Biochemist: The target is a histidine kinase/HSP90-like ATPase domain-containing protein from Planctomycetota, possibly just one domain of it: MSHHWIDPKACQSLAILVETVSCALLTQHSSPICVEVDVEPELPVPGDGEKIADLVRNMVGQAIEHMGSKGGELMITAVDSATGVELEIADSGPALEERHTTIPFAAAALGAKVRWQNCPQGGVAATVAFRPQAGASRMAA

The starting binder is a nanobody, numbered sequentially along its chain: QVQLVESGGGLVQPGRSLRLSCAASGYTFNFLLWAWYRQAPGKQRELVASILKSGVTDYADSVKGRFTISRDNGKNTVYLQMNSLKPEDTAVYYCNVDGKGYWGQGTQVTVSS

A model of the two together, with the target as the first chain:
Amino acid sequence: MSHHWIDPKACQSLAILVETVSCALLTQHSSPICVEVDVEPELPVPGDGEKIADLVRNMVGQAIEHMGSKGGELMITAVDSATGVELEIADSGPALEERHTTIPFAAAALGAKVRWQNCPQGGVAATVAFRPQAGASRMAA
Amino acid sequence: QVQLVESGGGLVQPGRSLRLSCAASGYTFNFLLWAWYRQAPGKQRELVASILKSGVTDYADSVKGRFTISRDNGKNTVYLQMNSLKPEDTAVYYCNVDGKGYWGQGTQVTVSS
């Protein structure tokens, strides 16, 4: 069992937070899932670290469950844009019409918007749009 | 299908060093997690070291300070530098990606005087 753990309150890197949470979930599941995380190491955690860890755990957990015992592929990416950080969790599982998706409570607490889309090449992408952080447009107001 | 090939094992005296390597083929993306496990005769397979894509590492208490895991994402390869080897490090060493379903055949490490 992997021992990768971090204190979410102390973690400043979104990449490390996502990697650590995802690793913990993978070690708890028996499905053959390949995971890639493409998040810049310098990208800061875009809000309360505990709530973001909870959100990521829920969203990655949903993706893993929808892929089922067959497993598949999971791609996690993030970009920093003028409107805030966007995190995308894409899996190779069944189409949206075959799923039950749930917006995590942590998303509301963060003011983050969550949506799901079918991928053109198969699978589903979940996108989390976080509110802009200090030193962004919020500070300019 | 991911195929993993371990290499670098052998017979060495206590206090010596070995460097294990494992290369993945059949899949071209950088894996989230590389790990080394070992299994001694009559014992269960145990985690030795793991490393995330970002470089964050974890080690079993029995190897901390003696073993170093590293990865080369461009070559889809993980390494285990094993220093100050002890007889209790004798085992078959296996590499693994993402914790599940993708195991190599292992490489034997034997430490004896």

Structural biologist: All the complexes here are computer models, and the binding outcomes are predictions drawn from them, not measurements.

Biochemist: What does G101K do in the binder's CDR3?

Structural biologist: Gly101 has no steady contact with the target. Lysine is predicted to impair binding severely, and the variant cannot be docked reliably. The loop may need glycine's small size or backbone freedom.

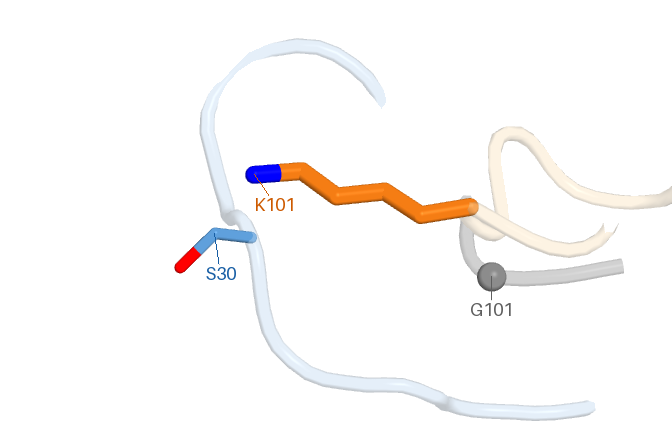
G101K overlaid on the parent's pose near target Ser30, with the old side chain gray, the new one orange and target residues blue. Dashes in these pictures mark polar contacts in a single prediction; the text counts only contacts that most of the models share.

Biochemist: And F29Y, in CDR1?

Structural biologist: Phe29 rests against target Glu36. Adding a hydroxyl is predicted to impair binding. No dependable pose emerges, so the cause is unclear.

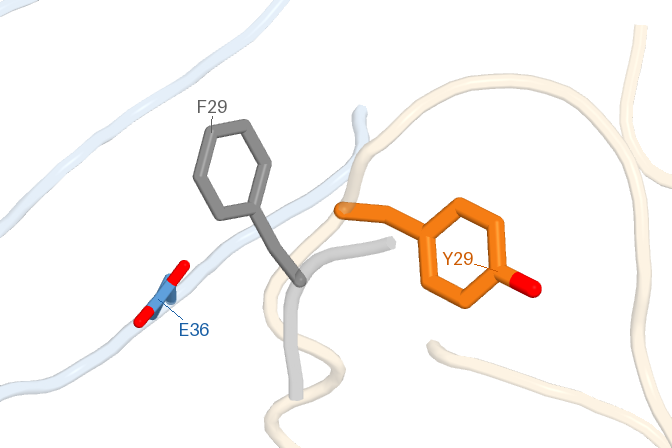
F29Y overlaid on the parent's pose, beside target Glu36.

Biochemist: What about K100P, in CDR3?

Structural biologist: Lys100 only grazes target Leu26, Thr27, His29 and Ser30. Proline is predicted to improve binding, and this variant becomes the parent sequence. Pro100 packs against Cys34 on a target strand, while binder Gly99 forms a backbone hydrogen bond with target Ile33. Binder Tyr27 stops packing on target Glu73, and binder Asp98 loses its bond to target Val35. The rigid ring probably helps hold the loop along the strand.

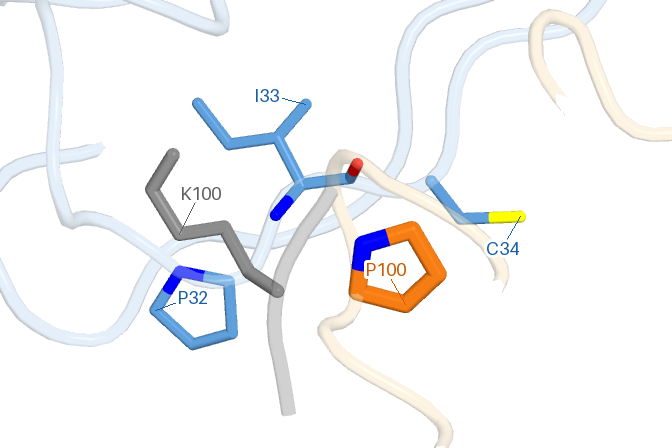
K100P near target Pro32, Ile33 and Cys34, with the old binder overlaid on the new pose.

Biochemist: How does nearby D98G fare?

Structural biologist: Asp98 now just brushes target Thr27. The mutation is predicted to impair binding. Gly98 skims target Leu26, Ile33 and Cys34, and binder Asn30 and Leu32 gain contacts with target Val37. Those changes don't explain the result, though glycine may loosen the loop.

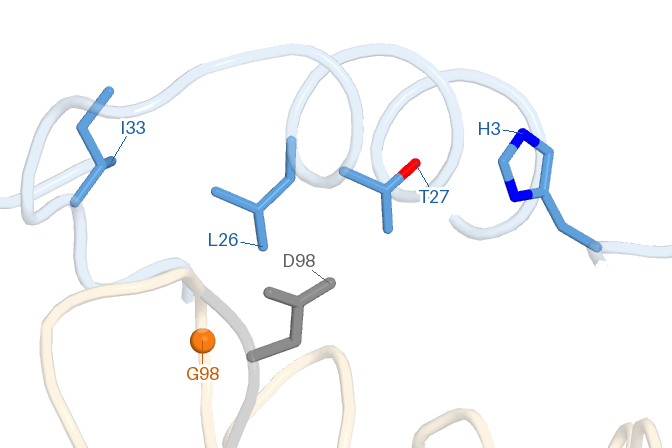
D98G with target Leu26, Thr27 and Ile33.

Biochemist: What happens with P100Y?

Structural biologist: Pro100 sits against target Cys34. With tyrosine, binding is predicted to be greatly impaired, and the model settles on no trustworthy arrangement. Losing proline's backbone constraint while adding bulk may unseat CDR3.

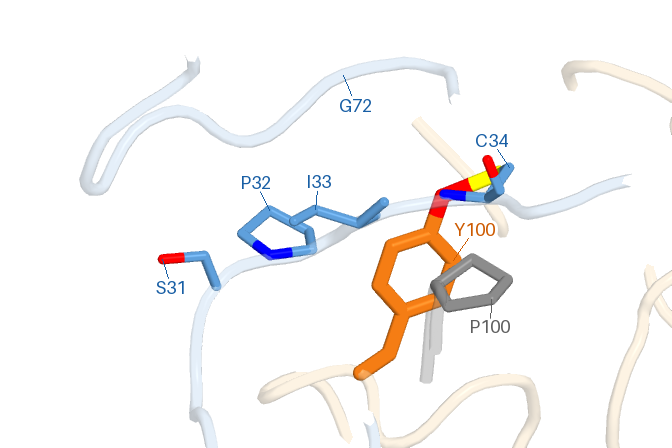
P100Y near target Pro32, Ile33 and Cys34.

Biochemist: And F31L, in CDR1?

Structural biologist: Phe31 also packs on target Cys34. Leucine is predicted to impair binding sharply, leaving the binder's placement uncertain. Hydrophobicity alone seems insufficient, and the flat ring may support the loop's shape.

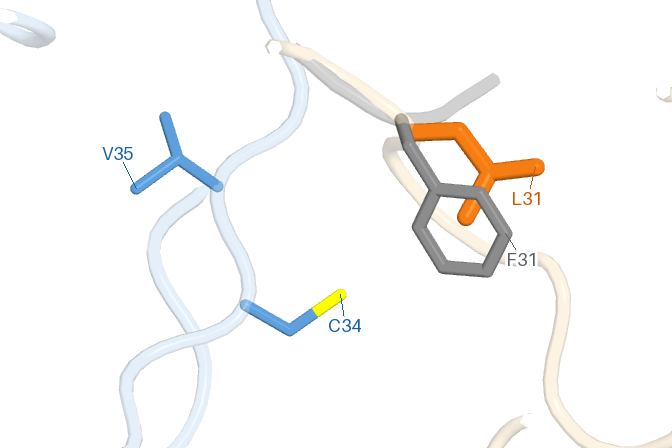
F31L overlaid on the parent's pose, near target Cys34 and Val35.

Biochemist: What does F29Y do with Pro100 present?

Structural biologist: In this parent sequence, Phe29 lies against target Cys34 and Glu73. Again, tyrosine is predicted to impair binding. It keeps Cys34 but not Glu73, and binder Phe31 comes off Cys34. The hydroxyl may be awkward to accommodate, displacing the neighboring ring.

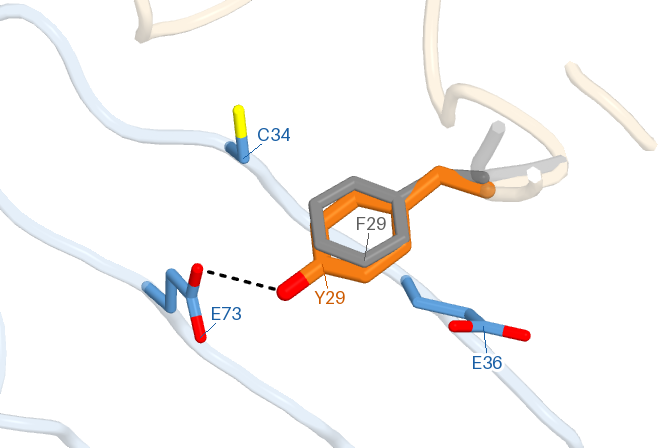
F29Y with target Cys34, Glu36 and Glu73.

Biochemist: What about S50A, in CDR2?

Structural biologist: Ser50 hydrogen-bonds to His4, near the target's N-terminus. Removing its hydroxyl is predicted to impair binding. The pose shifts: binder Ala50, Leu52 and Val56 settle against target Trp5, while the Gly99 bond and Pro100 packing at the target strand disappear. The bond to His4 probably helps orient the whole nanobody.

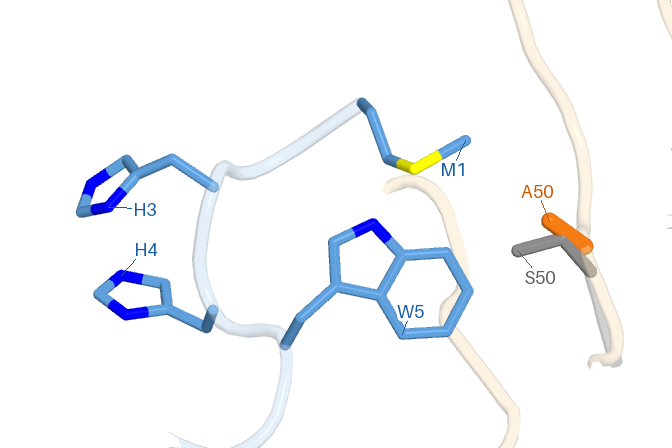
S50A with target His3, His4 and Trp5.

Biochemist: How does F29N compare with the parent sequence?

Structural biologist: It replaces the ring that touches target Cys34 and Glu73 with a small amide, and is predicted to impair binding. Asn29 hydrogen-bonds to target Glu36, and binder Asp98 regains its bond to target Val35. However, binder Pro100 moves from target Cys34 to Ser30, and binder Gly99 releases target Ile33. Together with tyrosine, this suggests a preference for a nonpolar ring.

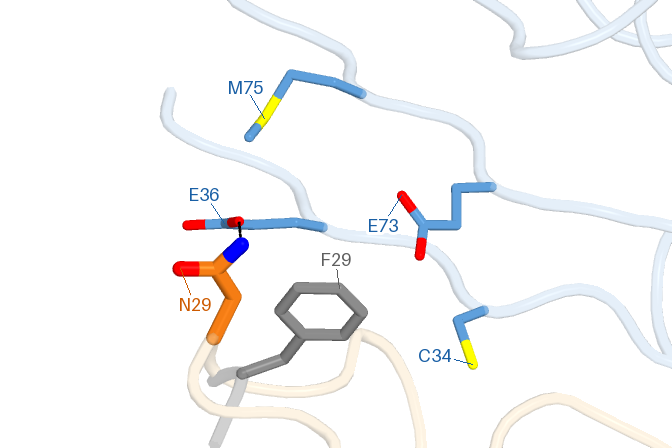
F29N with target Cys34, Glu36 and Glu73.

Biochemist: And P100Q?

Structural biologist: That removes the proline resting on target Cys34. The mutation is predicted to impair binding. Gln100 finds no lasting contact, and binder Gly99 loses its bond to target Ile33. Like lysine and tyrosine, glutamine lacks the backbone-closing ring that seems to position this loop.

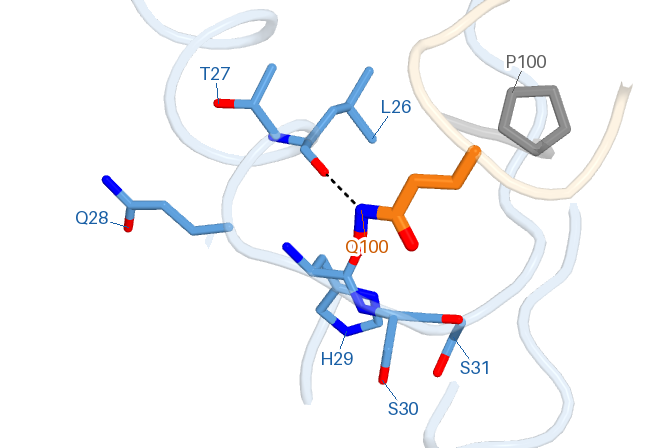
P100Q near target Leu26 through Ser31, with the old binder overlaid on the new pose.

Biochemist: What does L32I do in CDR1?

Structural biologist: Leu32 packs on the target's helix at Glu19, Ser22 and Cys23, and on its strand at Val35, where the backbones also hydrogen-bond. Isoleucine is predicted to impair binding. The binder shifts, and Ile32 touches target Ser22, Leu26, Val35 and Val37 without that bond. Binder Phe29 and Pro100 both leave target Cys34. Branching next to the backbone may fit poorly between helix and strand.

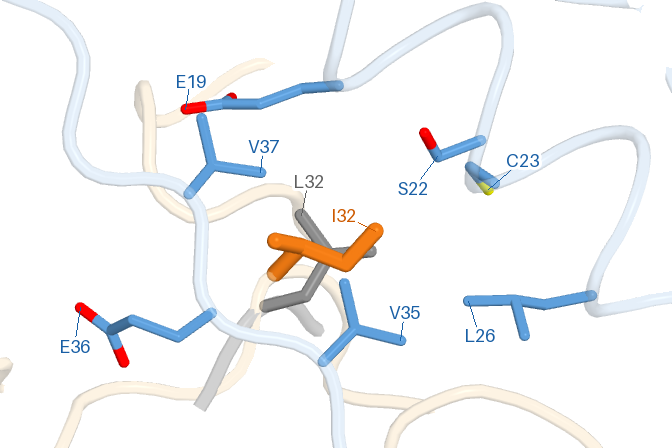
L32I among target Glu19, Ser22, Cys23, Leu26, Val35 and Val37.

Biochemist: What about D58S, in CDR2?

Structural biologist: In the parent sequence, Asp58 lightly touches target Met1 through His4. The prediction is that serine impairs binding. Ser58 packs on target His3 and His4 and bonds to the His3 backbone, and binder Tyr27 and Asp98 gain contacts too. Yet the Gly99 bond and Pro100 packing are lost, which may outweigh those gains.

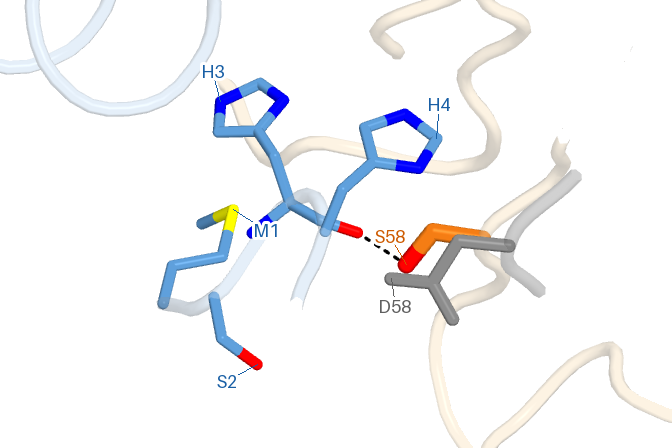
D58S with target Met1, Ser2, His3 and His4.

Biochemist: And its neighbor, Y59K?

Structural biologist: Tyr59 scarcely reaches target Met1. Lysine is predicted to impair binding heavily, with no credible pose. So faint a contact can't account for that, but the tyrosine may support the nanobody's own fold.

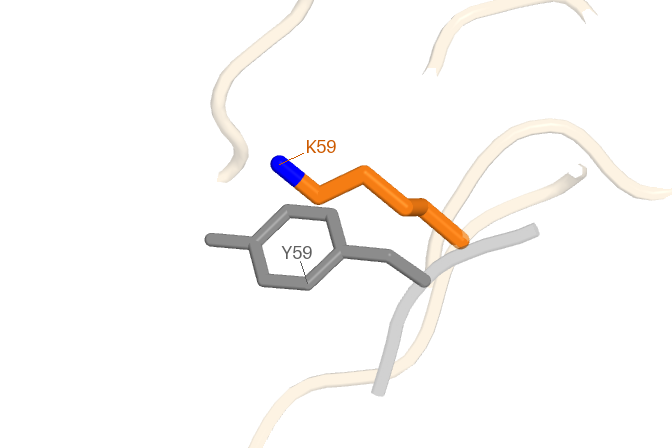
Y59K, with no target residue close enough to be drawn.

Biochemist: How does G99F fare in CDR3?

Structural biologist: Gly99 offers only its backbone hydrogen bond to target Ile33. Phenylalanine is predicted to improve binding greatly, making this variant the parent sequence. Phe99 packs on target Leu26, Thr27 and Val35, and its backbone now pairs with Val35. Binder Lys53 gains a backbone bond to target Glu19. Meanwhile, binder Leu32 gives up target Ser22 and its own bond to Val35, and binder Phe31 leaves target Cys34. The ring probably covers a largely hydrophobic patch between helix and strand that glycine cannot fill.

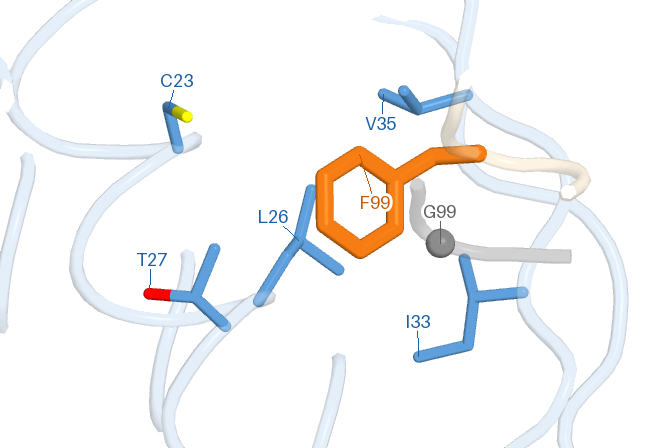
G99F with target Leu26, Thr27, Ile33 and Val35.

Biochemist: What happens with S54T, in CDR2?

Structural biologist: Ser54 hydrogen-bonds to target Glu19 through both its backbone and its side chain. Threonine is predicted to impair binding. It keeps those bonds and adds packing on target Ala15, Ile16 and Glu19, but binder Lys53 loses its bond to Glu19, and binder Leu32 leaves target Val35. The extra methyl may nudge the loop away from its best fit.

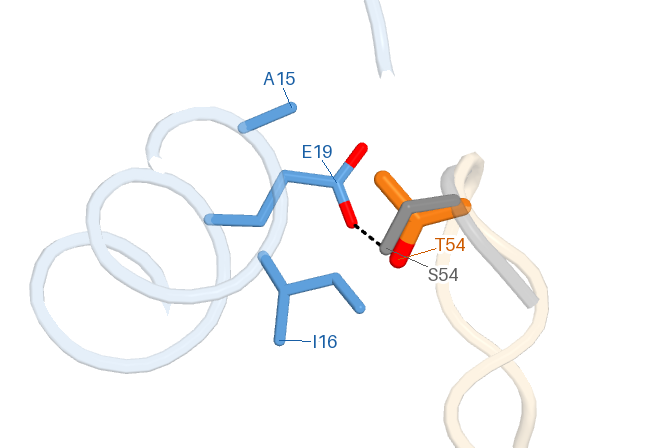
S54T beside target Ala15, Ile16 and Glu19.

Biochemist: Which design comes out best overall?

Structural biologist: The one carrying K100P and G99F, which has a confidently modeled interface and is predicted to bind far better than the start: QVQLVESGGGLVQPGRSLRLSCAASGYTFNFLLWAWYRQAPGKQRELVASILKSGVTDYADSVKGRFTISRDNGKNTVYLQMNSLKPEDTAVYYCNVDFPGYWGQGTQVTVSS

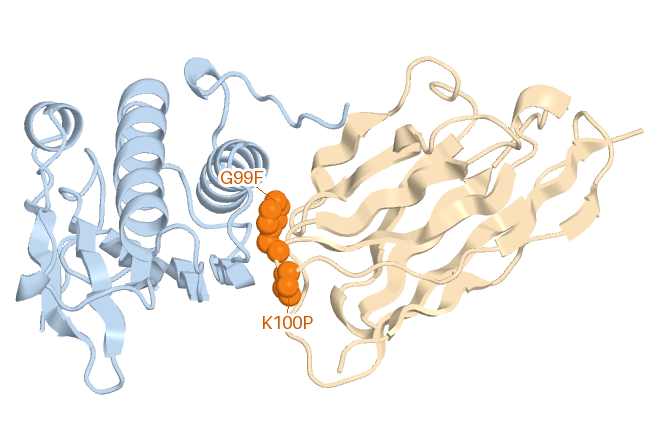
The final complex, with the target pale blue, the binder pale orange and the side chains that differ from the start as orange spheres.

Biochemist: So what does this target want from a binder?

Structural biologist: The predictions favor hydrophobic packing across its helix and adjacent strand. That means an aromatic ring at binder position 99 against target Leu26, Thr27 and Val35, a rigid proline at 100 against target Cys34, and leucine at 32 against target Glu19, Cys23 and Val35. Binder Leu52, never varied, also covers the helix.

Around that core, they favor small polar partners: binder Ser54 for target Glu19, Ser50 for target His4, and Asp58 for the backbone of target His3. Binder Lys53 adds bonds to target Glu19 and Val37.

They disfavor added polarity at binder position 29, branching near the backbone at 32 or 54, and glycine at 98. They also favor keeping binder Phe31, Tyr59 and Gly101, although these make no steady target contact in the best design. New local contacts often accompany weaker predicted binding when the strand contacts slip, so judge each mutation by the whole interface.